# Substitutions in a minibinder against UgpE

The target is the glycerol-3-phosphate ABC transporter permease protein UgpE from Actinomycetes, possibly a single domain of it.

Target sequence: MAADDWLYLVTDIEVDGPWPGPNSMRSFASVAVRETGEEVDAFEAVLEPLPGAAPHPDTLAWFQGHPEAWAAATTDPEPVPEVMSRWVEWVRSLPRPRAFAASPIAFDGTWMDHYLRRFTRYGLTQGPYETDTLFDHGALCLRSYAAAVLGRPVGEISPHTLPPEWLGEAGHTHRAIDDARGYAHLLGELMRRSGAVR

Starting binder sequence: GVSEELLKEIEKYKDELKKIADEVIKEYGVDPNNAKDVAALIFFKIQVDAEKGELSEAQKLVYNAIKRLRRKYSVSDLIKAVALVVAS

This is the structural model for those sequences.
Amino acid sequence: MAADDWLYLVTDIEVDGPWPGPNSMRSFASVAVRETGEEVDAFEAVLEPLPGAAPHPDTLAWFQGHPEAWAAATTDPEPVPEVMSRWVEWVRSLPRPRAFAASPIAFDGTWMDHYLRRFTRYGLTQGPYETDTLFDHGALCLRSYAAAVLGRPVGEISPHTLPPEWLGEAGHTHRAIDDARGYAHLLGELMRRSGAVR
Amino acid sequence: GVSEELLKEIEKYKDELKKIADEVIKEYGVDPNNAKDVAALIFFKIQVDAEKGELSEAQKLVYNAIKRLRRKYSVSDLIKAVALVVAS
């Protein structure tokens, strides 16, 4: 290509407790967007719980109060190895260069990386001698990026403290695909304000 | 909007859905007049019980129907259709 067009896989997850392994990721979505925020593709899935896992009781009680969100995250789940393999093949079908992005990266990224390493031969980041990798950058934190763009401490950044228009019309709803699209819109806003798109 | 086709499919399970609705209202204390919340809790309860291996016969019929219909309709549309049937 005459110039590289990065794709950003903005990813959001829904989990049933704080610990990958004892608890499970019940659904996730990835939205492949350009630096402008233009969505070029999306992936979403609902996953069966991990073997031997259970929802954390406090998390399950919270979801009882939000049953539409829970239904969206858990209805008609697919086997985890099949989902993760399909996501890997979907990622590999997208043009390079690619980045994995989330807000915050350490939460969604840790869960996704756990599932990738457990059920596939990949991770978000891989060893320095590996040539078959999923991403050219595995760790774009939108929360940290927003903090830098706004000149604010990272602890002050959340969906509730950002300018509402930066999350687009989707907003923050606790449904993986809606939240991922909101963060994809945020990515575009951050790129424009930092001068990365100009 | 819920399509007539989807609503007709869900109506086949009206008796099962009303039975499960009564159970979720009792168990979770949800407002019986909030049909959308009742419907969402039906989905919640069925999935929880499925993962425990504890589906009742009514729940099995509804669970299998939801699984089949999910291939064609969104969860949001399924919940809306169930809410309409439960409210009828």

All structures and outcomes here are computed from models of the binding interface, not measured.

## K to N at position 36, V to F at 48, E to Y at 51

Predicted binding is much weaker than for the starting sequence. These substitutions all lie in binder helix 2, where K36 and E51 originally form salt bridges with target E68 and R26, respectively, and V48 grazes target L60 and W70. The candidate has no reliable pose. Lost charges or added bulk could be responsible.

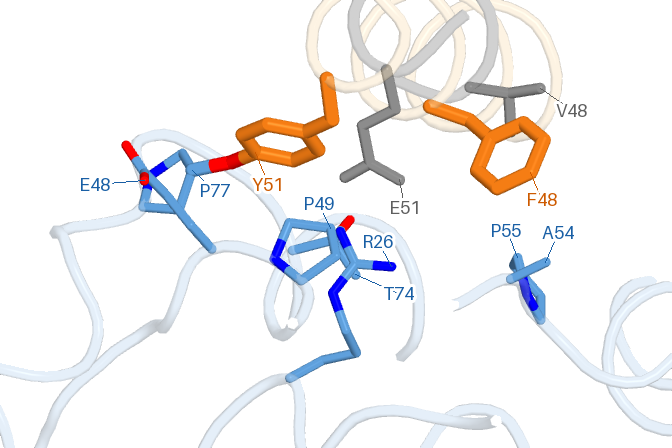
E to Y at 51 and V to F at 48, with old side chains gray, new ones orange and target residues, including R26 and P49, blue. Each close-up shows one of several predicted models, with close polar atoms joined by dashes; a bond that most other predictions lack is treated as absent in the text.

## E to R at position 51

This candidate is far inferior by the score. In the parent sequence, E51 pairs with target R26 and rests against target P49. Arginine puts like charges together, which may explain why the binder cannot be placed with confidence.

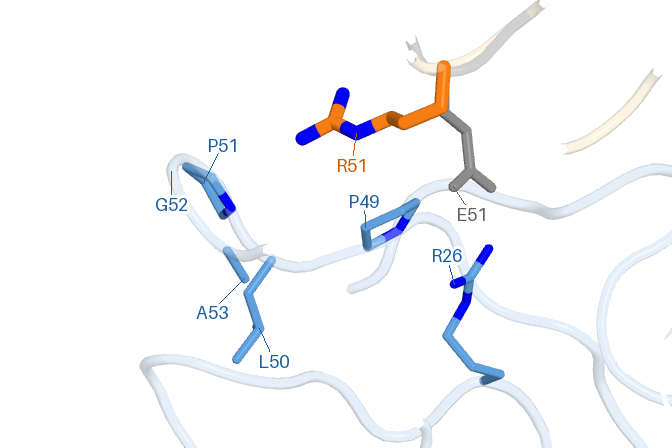
E to R at 51, overlaid on the parent pose near target R26 and P49.

## F to K at position 44

Predicted affinity is much lower. The parent's F44, in helix 2, nestles among target L60, F63, Q64 and W70. A charged, flexible lysine is probably a poor replacement for an aromatic ring in this largely nonpolar patch, and no dependable pose emerges.

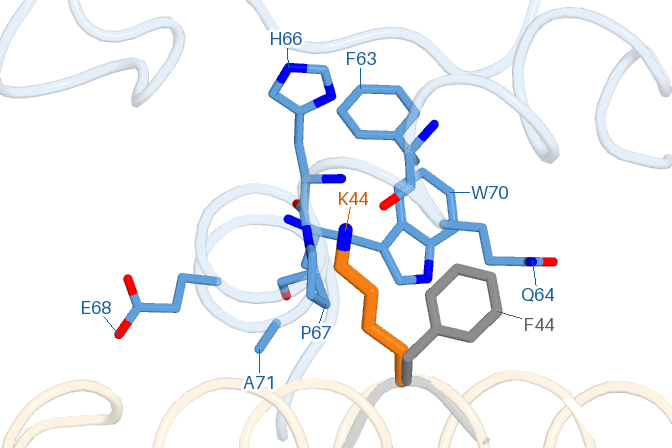
F to K at 44, overlaid on the parent pose near target F63, Q64 and W70.

## V to A at position 75

The substitution sharply reduces predicted binding. From binder helix 4, V75 contacts target A71, A72 and T75. Alanine may be too short to reach these small residues, and the candidate's placement is uncertain.

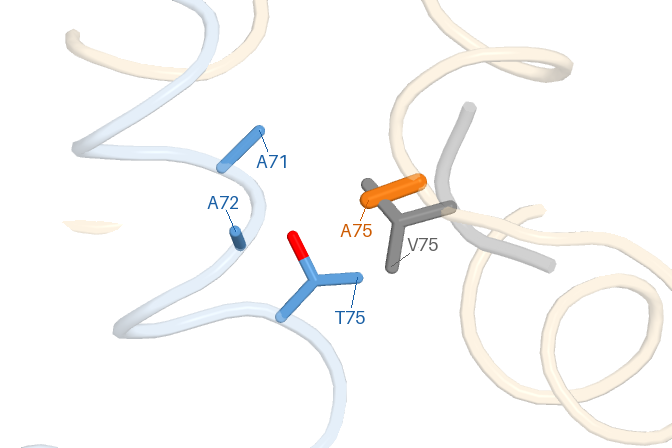
V to A at 75, with target A71, A72 and T75.

## D to N at position 37

Predicted binding is improved, and this candidate becomes the parent sequence. D37, in binder helix 2, has no consistent target contact, whereas asparagine brushes target P67. Binder Q47 meanwhile loses contact with target T74. These contacts hardly explain the gain, although removing a negative charge in the neighborhood of target E68 might help.

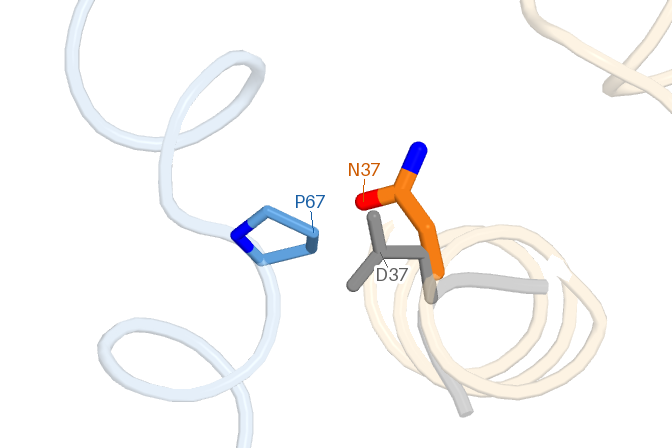
D to N at 37, beside target P67.

## L to F at position 41

The candidate is inferior by the score, so leucine stays. Either side chain lies against target P67 from binder helix 2. With phenylalanine, binder F44 and Q47 gain contacts with target P67 and T74, but binder K36 loses its salt bridge to target E68, and binder R70 leaves target T75. The larger ring may shift the interface unfavorably.

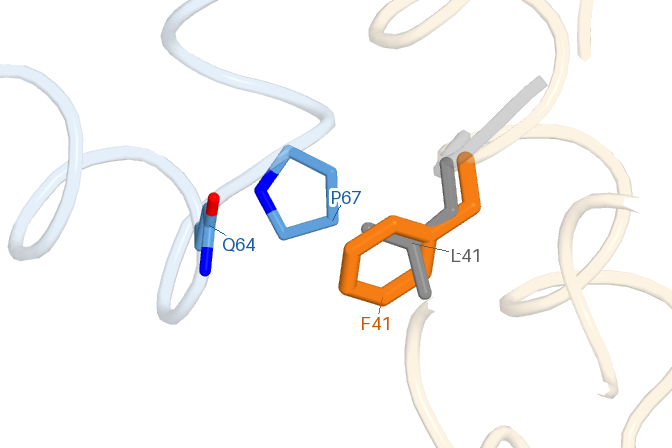
L to F at 41, with target Q64 and P67.

## K to R at position 36

Predicted affinity is higher, and arginine is carried forward. Binder R36 keeps the salt bridge to target E68 and also packs against that residue. Its longer reach and broad charged group may fit the glutamate better in this particular parent sequence.

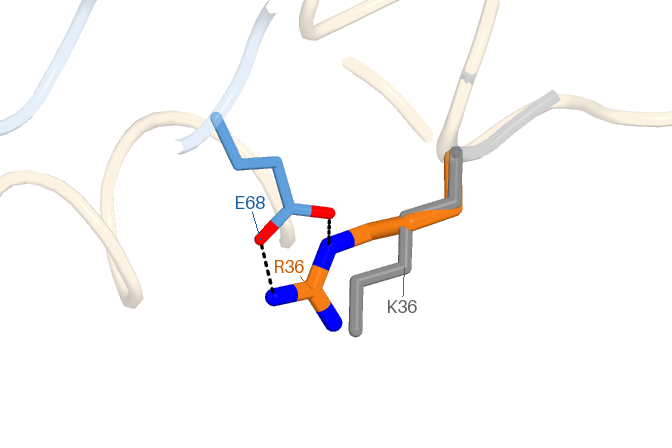
K to R at 36, beside target E68.

## R to Q at position 36, F to Y at 43, F to M at 44

Together these substitutions make predicted binding much weaker. In binder helix 2, they remove the charge facing target E68, add a hydroxyl to the ring on target A71, and replace the ring beside target F63 and W70. No trustworthy pose remains, and the three effects cannot be separated.

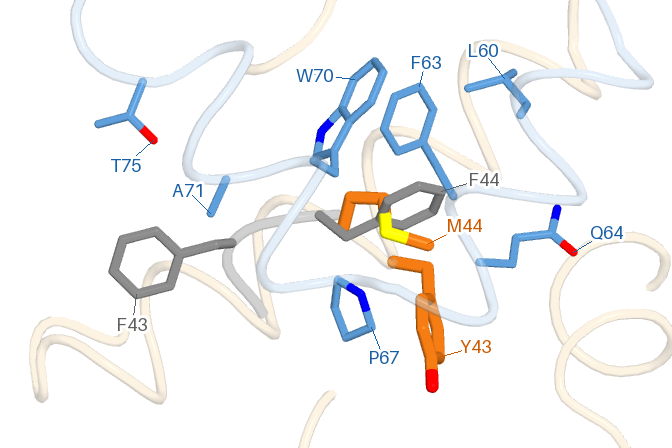
F to M at 44 and F to Y at 43, near target F63, W70 and A71.

## F to A at position 44, Q to V at 47, I to W at 66

By the score, this combination is far inferior. The parent's F44 and Q47 both contact target W70, while its I66, in helix 3, only skims target T75. The candidate cannot be positioned reliably. Losing the F44 ring is a plausible cause, given the lysine result, but the other substitutions may contribute.

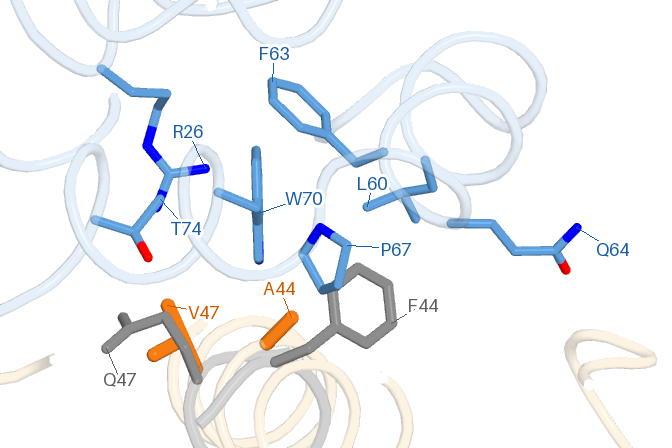
F to A at 44 and Q to V at 47, near target L60, F63, W70 and T74.

## F to R at position 43

Predicted binding is greatly reduced. Binder F43 covers target A71, whose methyl group suits a nonpolar neighbor and offers nothing to balance arginine's charge. That mismatch may be why no convincing complex is predicted.

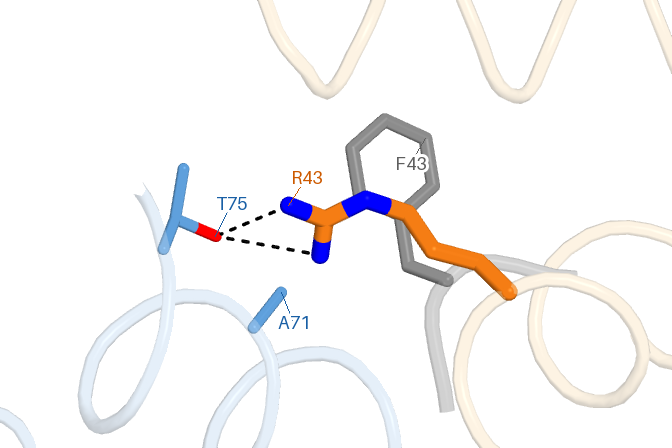
F to R at 43, with target A71 and T75.

## K to R at position 67

This candidate is superior by the score and becomes the parent sequence. K67, in binder helix 3, scarcely reaches target D76. Arginine packs against that loop residue, forms a salt bridge with it, and hydrogen bonds to the backbone of target P77. Binder V75 also picks up target A72. Arginine's ability to engage several acceptors at once probably underlies the gain.

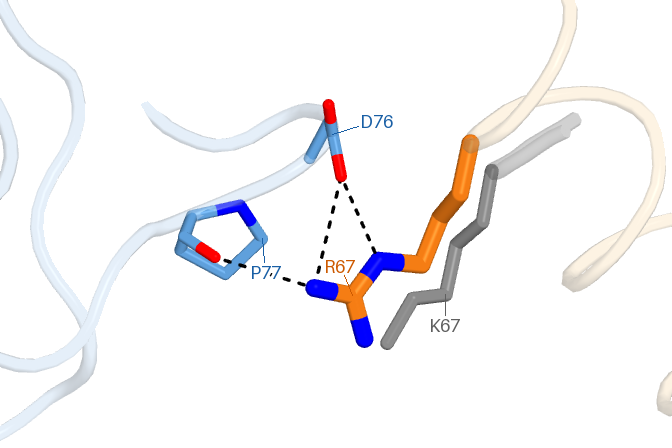
K to R at 67, with target D76 and P77.

## V to F at position 75

Predicted affinity is far lower. Binder V75 fits against target A71, A72 and T75, whereas phenylalanine leaves the pose unresolved. Since alanine also fares badly, this site seems to require a side chain close to valine in size.

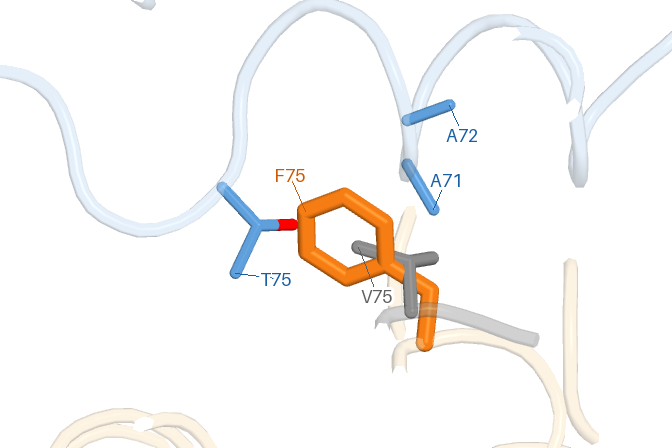
V to F at 75, with target A71, A72 and T75.

## V to I at position 86

Predicted binding is essentially unchanged, and valine is retained. Neither side chain at this position in binder helix 4 makes a lasting target contact, so the extra carbon presumably matters little to the interface.

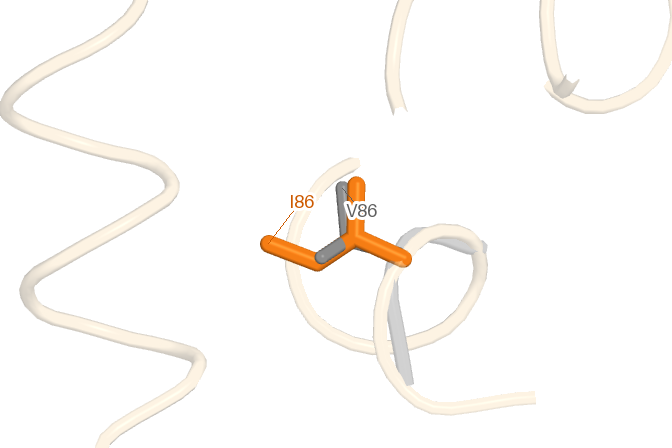
V to I at 86, with no target residue close enough to draw.

## E to N at position 51, R to H at 67, I to M at 79

Predicted binding is much weaker, and the binder adopts a different pose. Its position 51 trades target R26 and P49 for glancing contacts with P55, P57 and L60. Binder position 67 loses target D76 and P77, while position 79, in helix 4, moves from target E68 to P77. Removing charged anchors may permit the rearrangement, though none of these substitutions is tested alone.

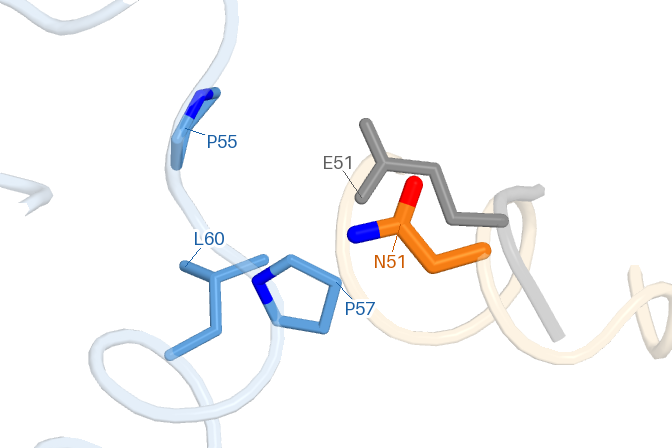
E to N at 51, with the parent binder overlaid on the new pose near target P55, P57 and L60.

## R to S at position 70

The candidate is about level by the score and is not adopted. R70, in binder helix 3, lies against target T75 and D76, which serine only grazes. Binder V75 also loses target A72. These contacts appear dispensable here, perhaps because binder R67 already holds the same loop.

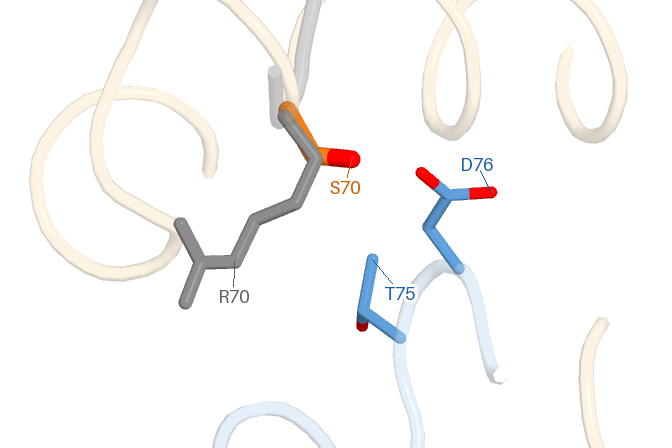
R to S at 70, with target T75 and D76.

## A to D at position 40

This substitution leaves predicted affinity much lower. The small A40, in binder helix 2, sits against target P67 and E68. Aspartate probably crowds this spot and repels the glutamate, and the candidate has no credible pose.

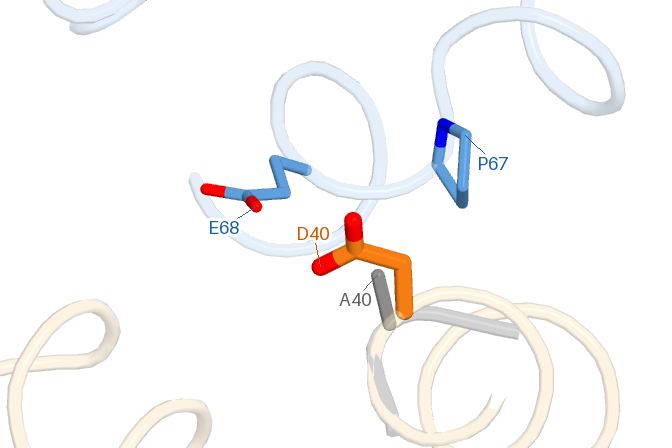
A to D at 40, overlaid on the parent pose near target P67 and E68.

## V to A at position 30, E to D at 51, Q to E at 59

Predicted binding is stronger, and all three substitutions enter the parent sequence. Binder D51 preserves the salt bridge to target R26 and the contact with P49 using a shorter side chain. Binder positions 30, in a loop, and 59, in helix 3, have no persistent target contact before or after, and an apparently marginal contact between binder Q47 and target T74 drops out. The contacts neither explain the gain nor single out a substitution.

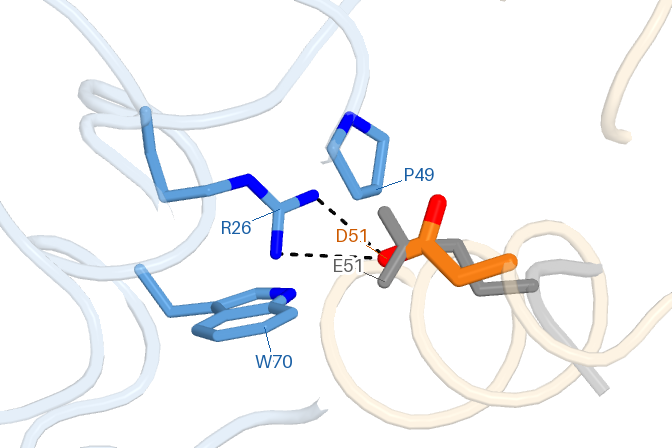
E to D at 51, with target R26, P49 and W70.

## R to K at position 36

Predicted binding is roughly unchanged, so arginine stays. Binder R36 forms a salt bridge with target E68, while lysine now has no stable target contact. Arginine's earlier advantage therefore seems to depend on the surrounding sequence, perhaps fading as other contacts develop.

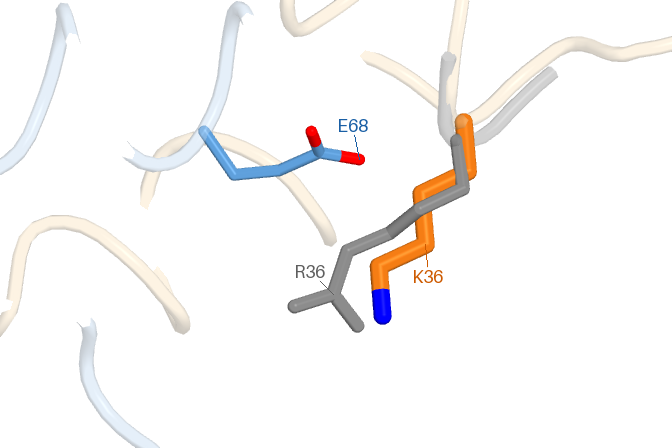
R to K at 36, with target E68.

## The final sequence and what the target favors

The best candidate overall is the one that adds A30, D51 and E59 to the previously retained N37, R36 and R67. It is far superior to the start by the score, and its interface is predicted with confidence.

Final binder sequence: GVSEELLKEIEKYKDELKKIADEVIKEYGADPNNARNVAALIFFKIQVDADKGELSEAEKLVYNAIRRLRRKYSVSDLIKAVALVVAS

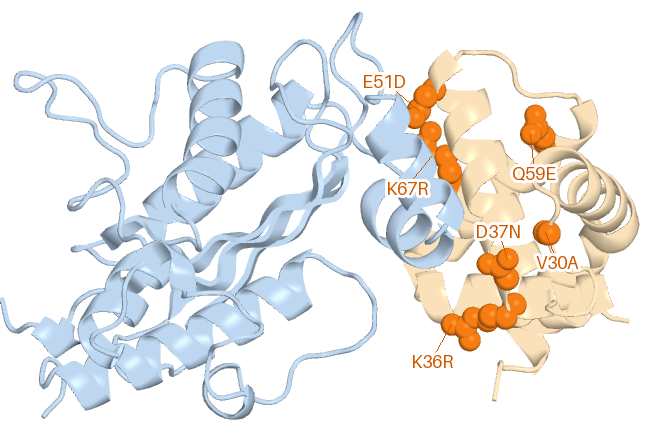
The final complex, with the target pale blue, the binder pale orange and side chains that differ from the start as orange spheres.

The predictions favor a closely fitted nonpolar center. Binder F44 supplies a ring for target L60, F63, Q64 and W70, and binder F43 covers target A71. Beside target P67, the binder does well with a small A40 and with leucine rather than phenylalanine at 41. At binder position 75, valine is preferred to both alanine and phenylalanine.

Around this center, they favor complementary charges: an acidic residue at binder position 51 for target R26, and arginine at 67 for target D76 and the P77 backbone. Neutral asparagine is preferred to aspartate at binder position 37. Arginine at 36, facing target E68, helps in one background, while binder positions 70 and 86 tolerate the substitutions tried. The changes to avoid are positive charge at binder positions 43, 44 or 51, aspartate at 40, and a marked change of size at 75.